The target is the winged helix DNA-binding domain-containing protein from Thermofilum.

Target sequence: MHKTNDVAYLLRNLNSELFNSKRFMIVSLLYIFGKMKLSELRKILDLSWGDLDTHIKKLVEQGYVELWKEPGEKKVLETVAYLTEKGRQEYEKLYDVLRAISSQIETK

Starting nanobody, numbered sequentially along the chain: QVQLVESGGGLVQPRGSLRLSCAASGFTFSSVAMSWYRQAPGKEREMVSTINKEGNLTNYSDSVKGRFTISRDNAKNTVYLHMNSLKPEDTAVYYCNARIPGEDPWGQGTQVTVSS

Predicted complex (target, then binder):
Amino acid sequence: MHKTNDVAYLLRNLNSELFNSKRFMIVSLLYIFGKMKLSELRKILDLSWGDLDTHIKKLVEQGYVELWKEPGEKKVLETVAYLTEKGRQEYEKLYDVLRAISSQIETK
Amino acid sequence: QVQLVESGGGLVQPRGSLRLSCAASGFTFSSVAMSWYRQAPGKEREMVSTINKEGNLTNYSDSVKGRFTISRDNAKNTVYLHMNSLKPEDTAVYYCNARIPGEDPWGQGTQVTVSS
């Protein structure tokens, strides 16, 4: 088995769907804060609705995010994003790879 | 039953400070993120700040960044909002919210009034 310090192995284990800047930010917010309304994600990340929609659809297609309709203020339904168990596990794997790579920055 | 009870509001002069509290019960407080929202008369409720379950990562709306601090005490099942440098624009009813899957619980809120 290769050790976790094998650079080629670490790079091959980067999840390319999650290692997209916008999708990484979306998943990070969901991981840190739990479920979030799409309107909240859009405001926090300063995204257009089109950009948010594009990246959310890709995350749903990969099984990393689920969308639910939940009552908001005044009983208006709002779309709420959840990180799935699969999404959580893949995010943690990506974090582990990034942590392994970033240890090189701390050493001079 | 999930219960959220906000307190600590009141009338304050501009550039004053207040500390809001939200006592939570009926769920595992330490397992969910908590948020503060506010609603001014005639406006939609807006998110002010969010804190993760561990209490070490936070987010703030641009309008309050640098002035407000969210914190939590998981031993007391309480989330706080420390508000400094208050402005008349901060006048609103403040609500806490627990990010419980499948639920959207709200309390009655606490009124904050910053005199102009």

All structures and binding effects described here come from computation, and none was measured at the bench.

The first design made the edit R99Q in the nanobody's CDR3, and predicted affinity decreased sharply. R99 had formed a salt bridge with target E40 and a hydrogen bond to the backbone of target K35. Glutamine can donate hydrogen bonds but has no charge, so losing the salt bridge may have mattered here. The variant could not be placed reliably on the target, and the starting nanobody remained the working design.

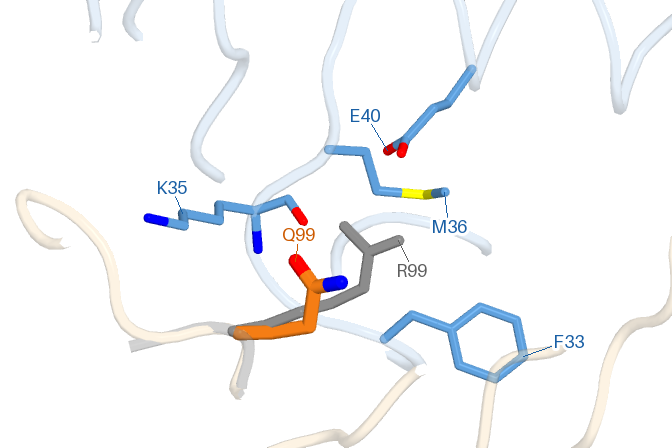
R99Q overlaid on the earlier pose near target F33, K35, M36 and E40, with the old side chain gray, the new one orange and target residues blue. Here and below, any dashes link polar atoms that lie close in one sampled model; the text goes by what most predictions agree on, which may be fewer bonds.

Combining A33P in CDR1, T50S in CDR2 and R99K left predicted affinity about the same. Binder positions 33 and 50 still lay against target F33. K99 rested against target K35 without bridging to E40, while framework R45 gained a salt bridge with target E73 and binder N52 lost touch with F33. Gains and losses may have cancelled, and the edits were not kept.

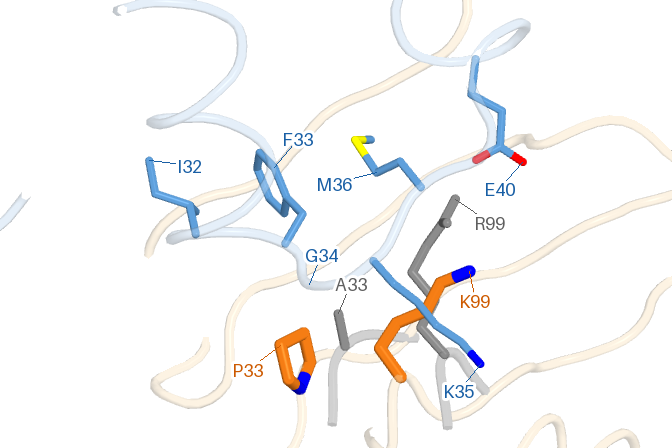
R99K and A33P with target residues I32 through M36 and E40.

N52E, in CDR2, was predicted to be very harmful. The asparagine had nestled against target I32 and F33, and the variant had no dependable pose. A longer, charged side chain would plausibly be hard to accommodate beside these hydrophobic residues.

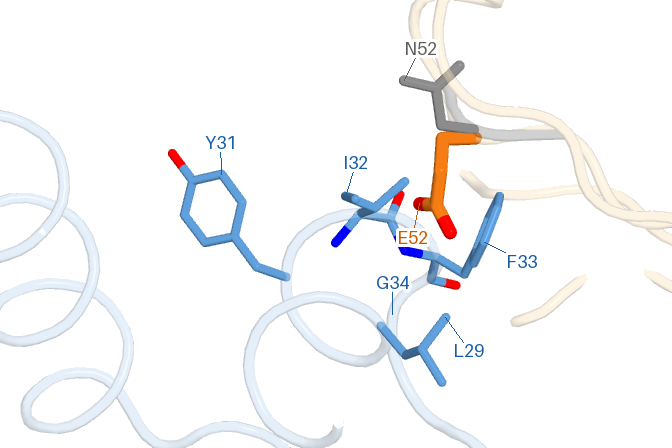
N52E overlaid on the earlier pose near target L29, Y31, I32 and F33.

With N52L, predicted affinity again decreased steeply, and the binder's placement was uncertain. Leucine might seem a natural partner for target I32 and F33, so charge alone could not account for both results at this position. Asparagine's compact shape, or its ability to support the loop through hydrogen bonds, may have been what counted.

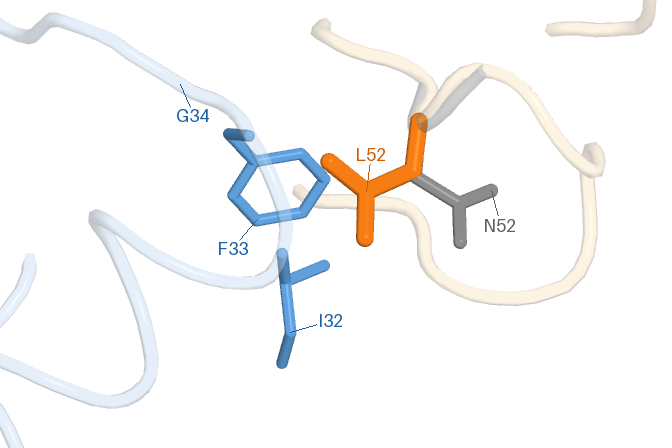
N52L overlaid on the earlier pose beside target I32, F33 and G34.

The CDR3 edit I100W brought a large decrease in predicted affinity. I100 had hydrogen-bonded to target K35 through its backbone, which tryptophan could in principle also do. No trustworthy pose emerged, though the rigid, bulky ring may have disturbed the loop.

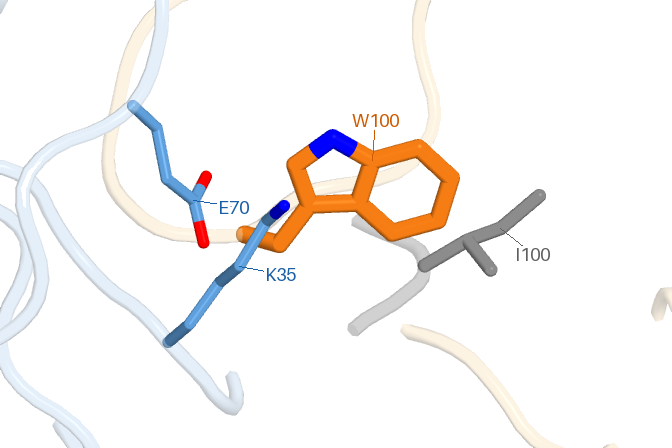
I100W overlaid on the earlier pose near target K35 and E70.

I51F, in CDR2, was predicted to be strongly harmful. I51 only grazed target F33, and the variant's position on the target was unresolved. This residue usually points into a nanobody's core, where a larger ring could displace neighbours that do meet the target.

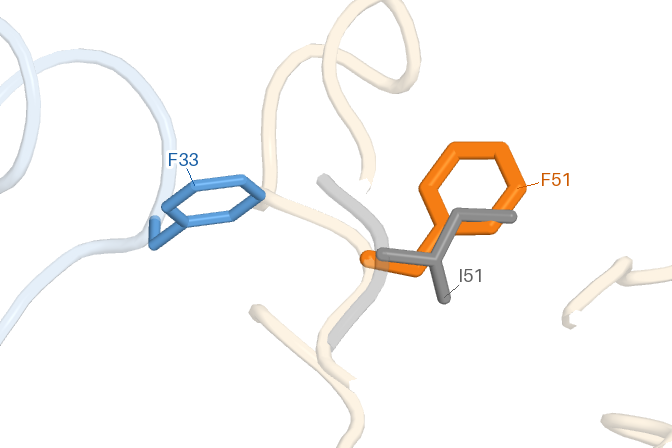
I51F overlaid on the earlier pose with target F33.

Next came I100R, and predicted affinity increased. The arginine itself hardly reached target K35, and the backbone hydrogen bond from position 100 disappeared. Around it, binder R99 gained contact with target F33, and the G102 backbone switched its hydrogen bond from target Y82 to K35. Binder E103 lost its own bond to K35 and came near the like-charged target E70. The benefit therefore seemed indirect, perhaps a resettling of CDR3. This became the working design.

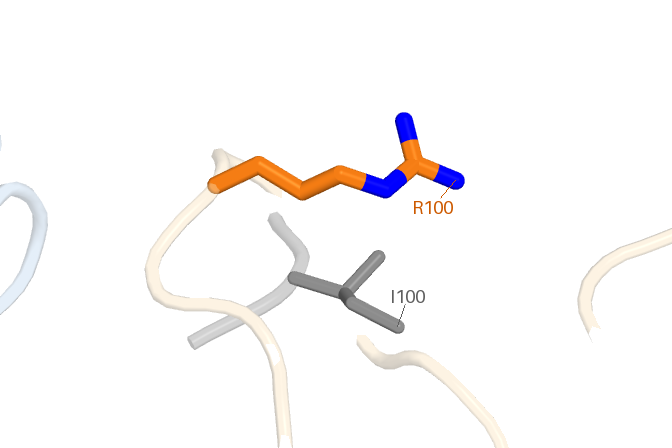
I100R, with no target residue close enough to be drawn.

R99Q, now made alongside R100, was predicted to be harmless, with essentially no change in affinity. Glutamine gave up the salt bridge to target E40 and the packing against F33 and G34, but kept the hydrogen bonds to the K35 backbone. Framework M47 gained contact with target E40. Although not kept, the edit showed that a substitution's cost depends on its neighbours: R100 had apparently made the salt bridge dispensable.

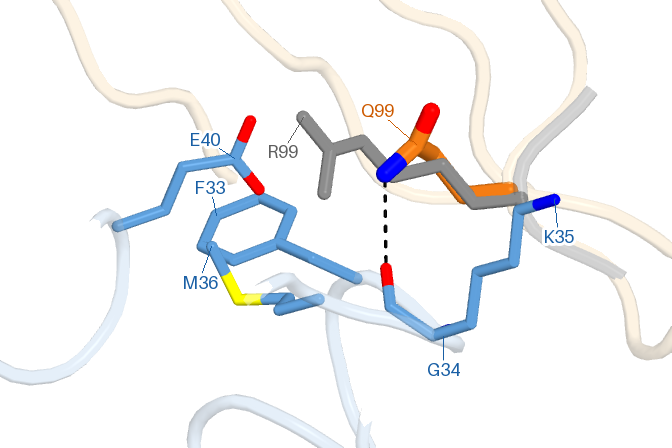
R99Q with target F33, G34, K35, M36 and E40.

Together, N52G and T58I in CDR2 and G102T in CDR3 greatly decreased predicted affinity. No credible complex was obtained. N52G removed the side chain that met target I32 and F33, T58 had only brushed F33, and G102 had supplied a backbone hydrogen bond to target K35. The earlier sensitivity of position 52 made it a suspect, but the effects could not be separated.

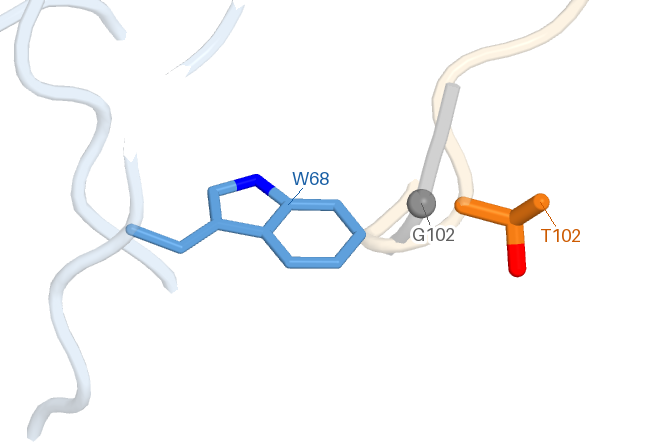
G102T overlaid on the earlier pose near target W68.

For E103W, in CDR3, the prediction was a severe loss of affinity. E103 had lain against target E70 and P71, so replacing it might have relieved repulsion between the glutamates. Yet the variant had no reliable pose, and the old contacts did not explain the loss.

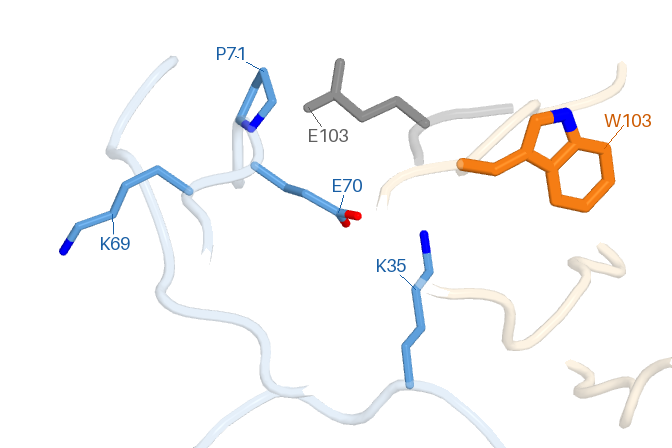
E103W overlaid on the earlier pose near target K35, K69, E70 and P71.

The CDR2 edit N59Y was predicted to be helpful. Tyrosine touched the same target residues as asparagine, F33 and I44, and binder M47 gained contact with target E40. A broad aromatic ring probably covered this hydrophobic patch better than a small polar amide. Y59 joined R100 in the working design.

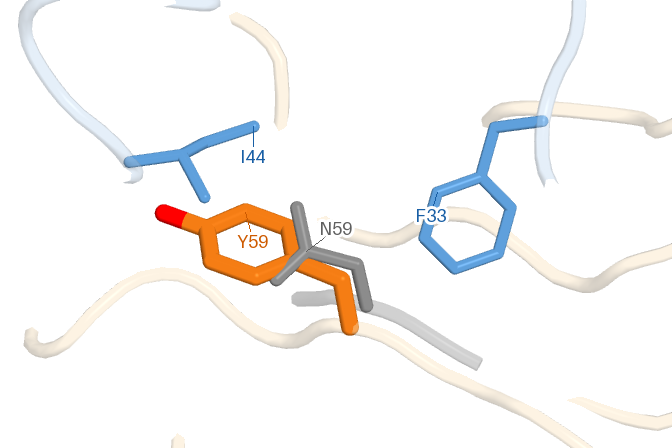
N59Y with target F33 and I44.

When T50A, R99Q and E103W were made together, predicted affinity increased. A50 stayed against target F33. Q99 lacked the salt bridge to target E40, but touched F33 and G34 and held the K35 backbone through both its side chain and its main chain. W103 lay across target E70 and P71, offering a flat surface to the proline with no charge to repel the glutamate.

Elsewhere, framework Y37 gained packing against target E40, while binder R45 lost its backbone bond to target E73, M47 left target I44 and N52 left target F33. No single edit could take the credit, but W103, so costly in the earlier prediction, was accommodated in this setting. All three edits were carried into the working design.

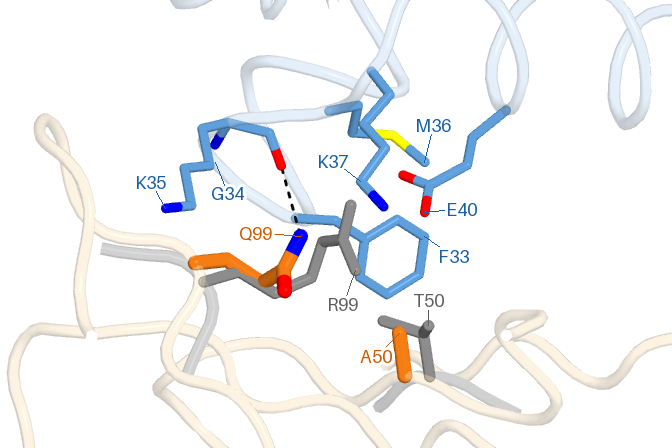
R99Q and T50A with target residues F33 through K37 and E40.

The combination of L57Q in CDR2 with A98G and G102P in CDR3 was predicted to be harmful. Q57 still met target I32, though with a polar group in place of a hydrophobic one, and position 98 remained marginal to target K35. Proline has no backbone NH to donate, and P102 lost the hydrogen bond to K35, only skimming target W68 and E70. Any of these changes could have outweighed binder P101's new contact with W68, and none was kept.

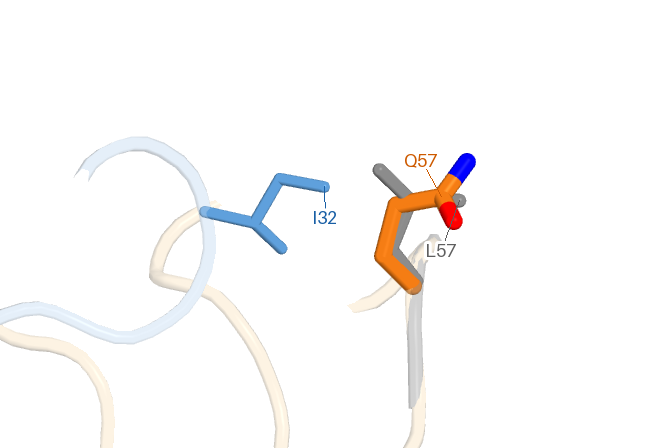
L57Q with target I32.

G102D alone made no appreciable difference to predicted affinity. Aspartate preserved the backbone hydrogen bond to target K35, suggesting that this position worked through its main chain and did not strictly need glycine. The working design retained G102.

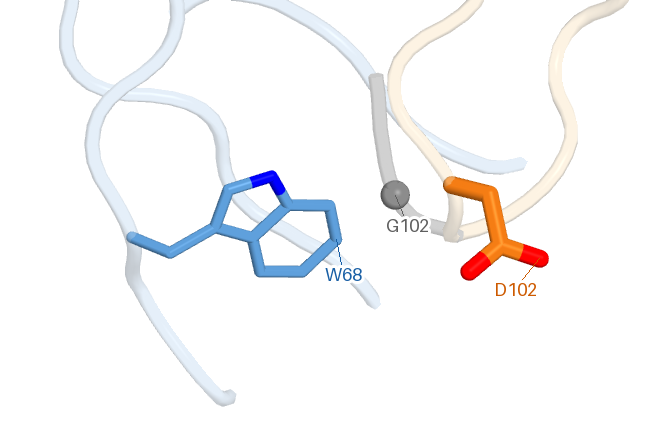
G102D near target W68.

Predicted affinity decreased with Y59R. Arginine still reached target F33 and I44, while binder Q99 lost contact with F33. Asparagine, tyrosine and arginine had all touched the same patch, so the kind of contact seemed to matter: a flexible, charged side chain was probably a poorer cover than an aromatic ring. Y59 stayed.

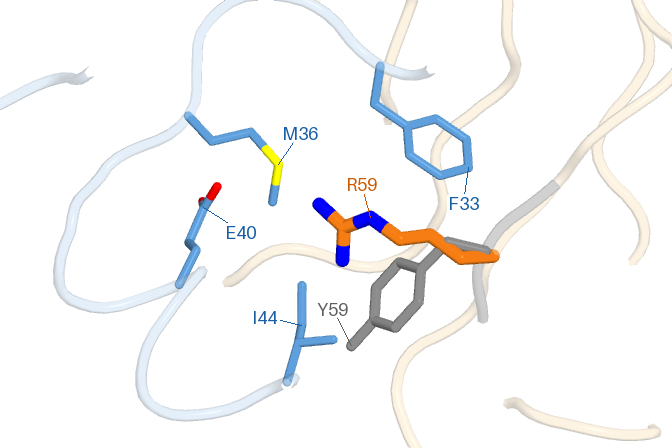
Y59R with target F33, M36, E40 and I44.

I51F, L57F and Y59M, all in CDR2, were together predicted to be highly harmful. Each position kept its target partners, with F51 just reaching F33, F57 against I32, and M59 against F33 and I44. The losses appeared in CDR3, where Q99 left target F33, G102 lost its bond to target K35 and W103 left target E70, although P101 gained contact with K35 and W68. I51F had been damaging alone in an earlier prediction and may have contributed, but the other edits could not be cleared. The working design was unchanged.

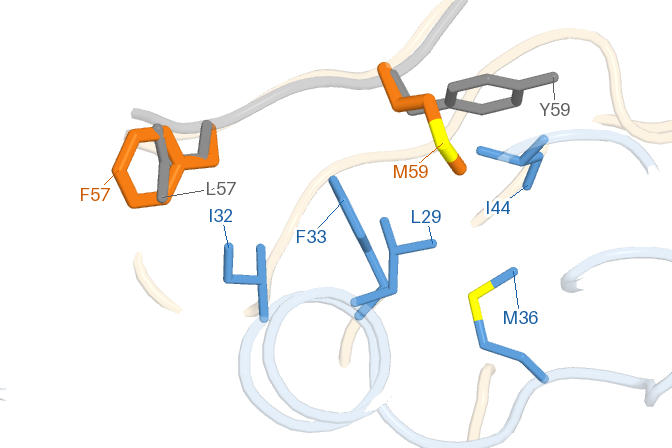
Y59M and L57F with target L29, I32, F33, M36 and I44.

The best design overall carried T50A, N59Y, R99Q, I100R and E103W. Its predicted affinity was far higher than that of the starting nanobody, and its interface was modelled with confidence.

Final sequence: QVQLVESGGGLVQPRGSLRLSCAASGFTFSSVAMSWYRQAPGKEREMVSAINKEGNLTYYSDSVKGRFTISRDNAKNTVYLHMNSLKPEDTAVYYCNAQRPGWDPWGQGTQVTVSS

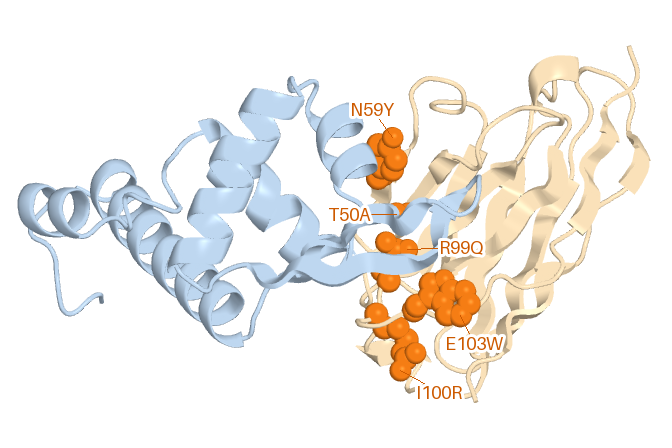
The final complex, with the target pale blue, the binder pale orange and side chains that differ from the start as orange spheres.

Against this target, the predictions favored close coverage of the hydrophobic patch formed by I32, F33 and I44. The binder met F33 with small side chains at positions 33 and 50, met I32 with N52 and L57, and did best with an aromatic tyrosine at 59 spanning F33 and I44.

In CDR3, they favored hydrogen bonds to target K35, made by Q99 and the backbone of position 102, where glycine or aspartate served. Arginine at 100 seemed to help indirectly, and with it present, position 99 did not need a charge. Binder P101 rested against target Y82, and W103 covered target E70 and P71, though tryptophan was favored only in company with other edits. The framework supplied polar partners for the target's charged residues, pairing binder Y37 with E40, Q39 with E73 and E46 with K43, while binder M47 lay against target M36 and E40.

The predictions argued against replacing binder N52, enlarging I51 to phenylalanine, or placing tryptophan at 100 or arginine at 59. They also cautioned against combinations that gave up the backbone bond from position 102 to target K35, and against assuming that an edit at 99 or 103 would behave the same way once other residues had changed.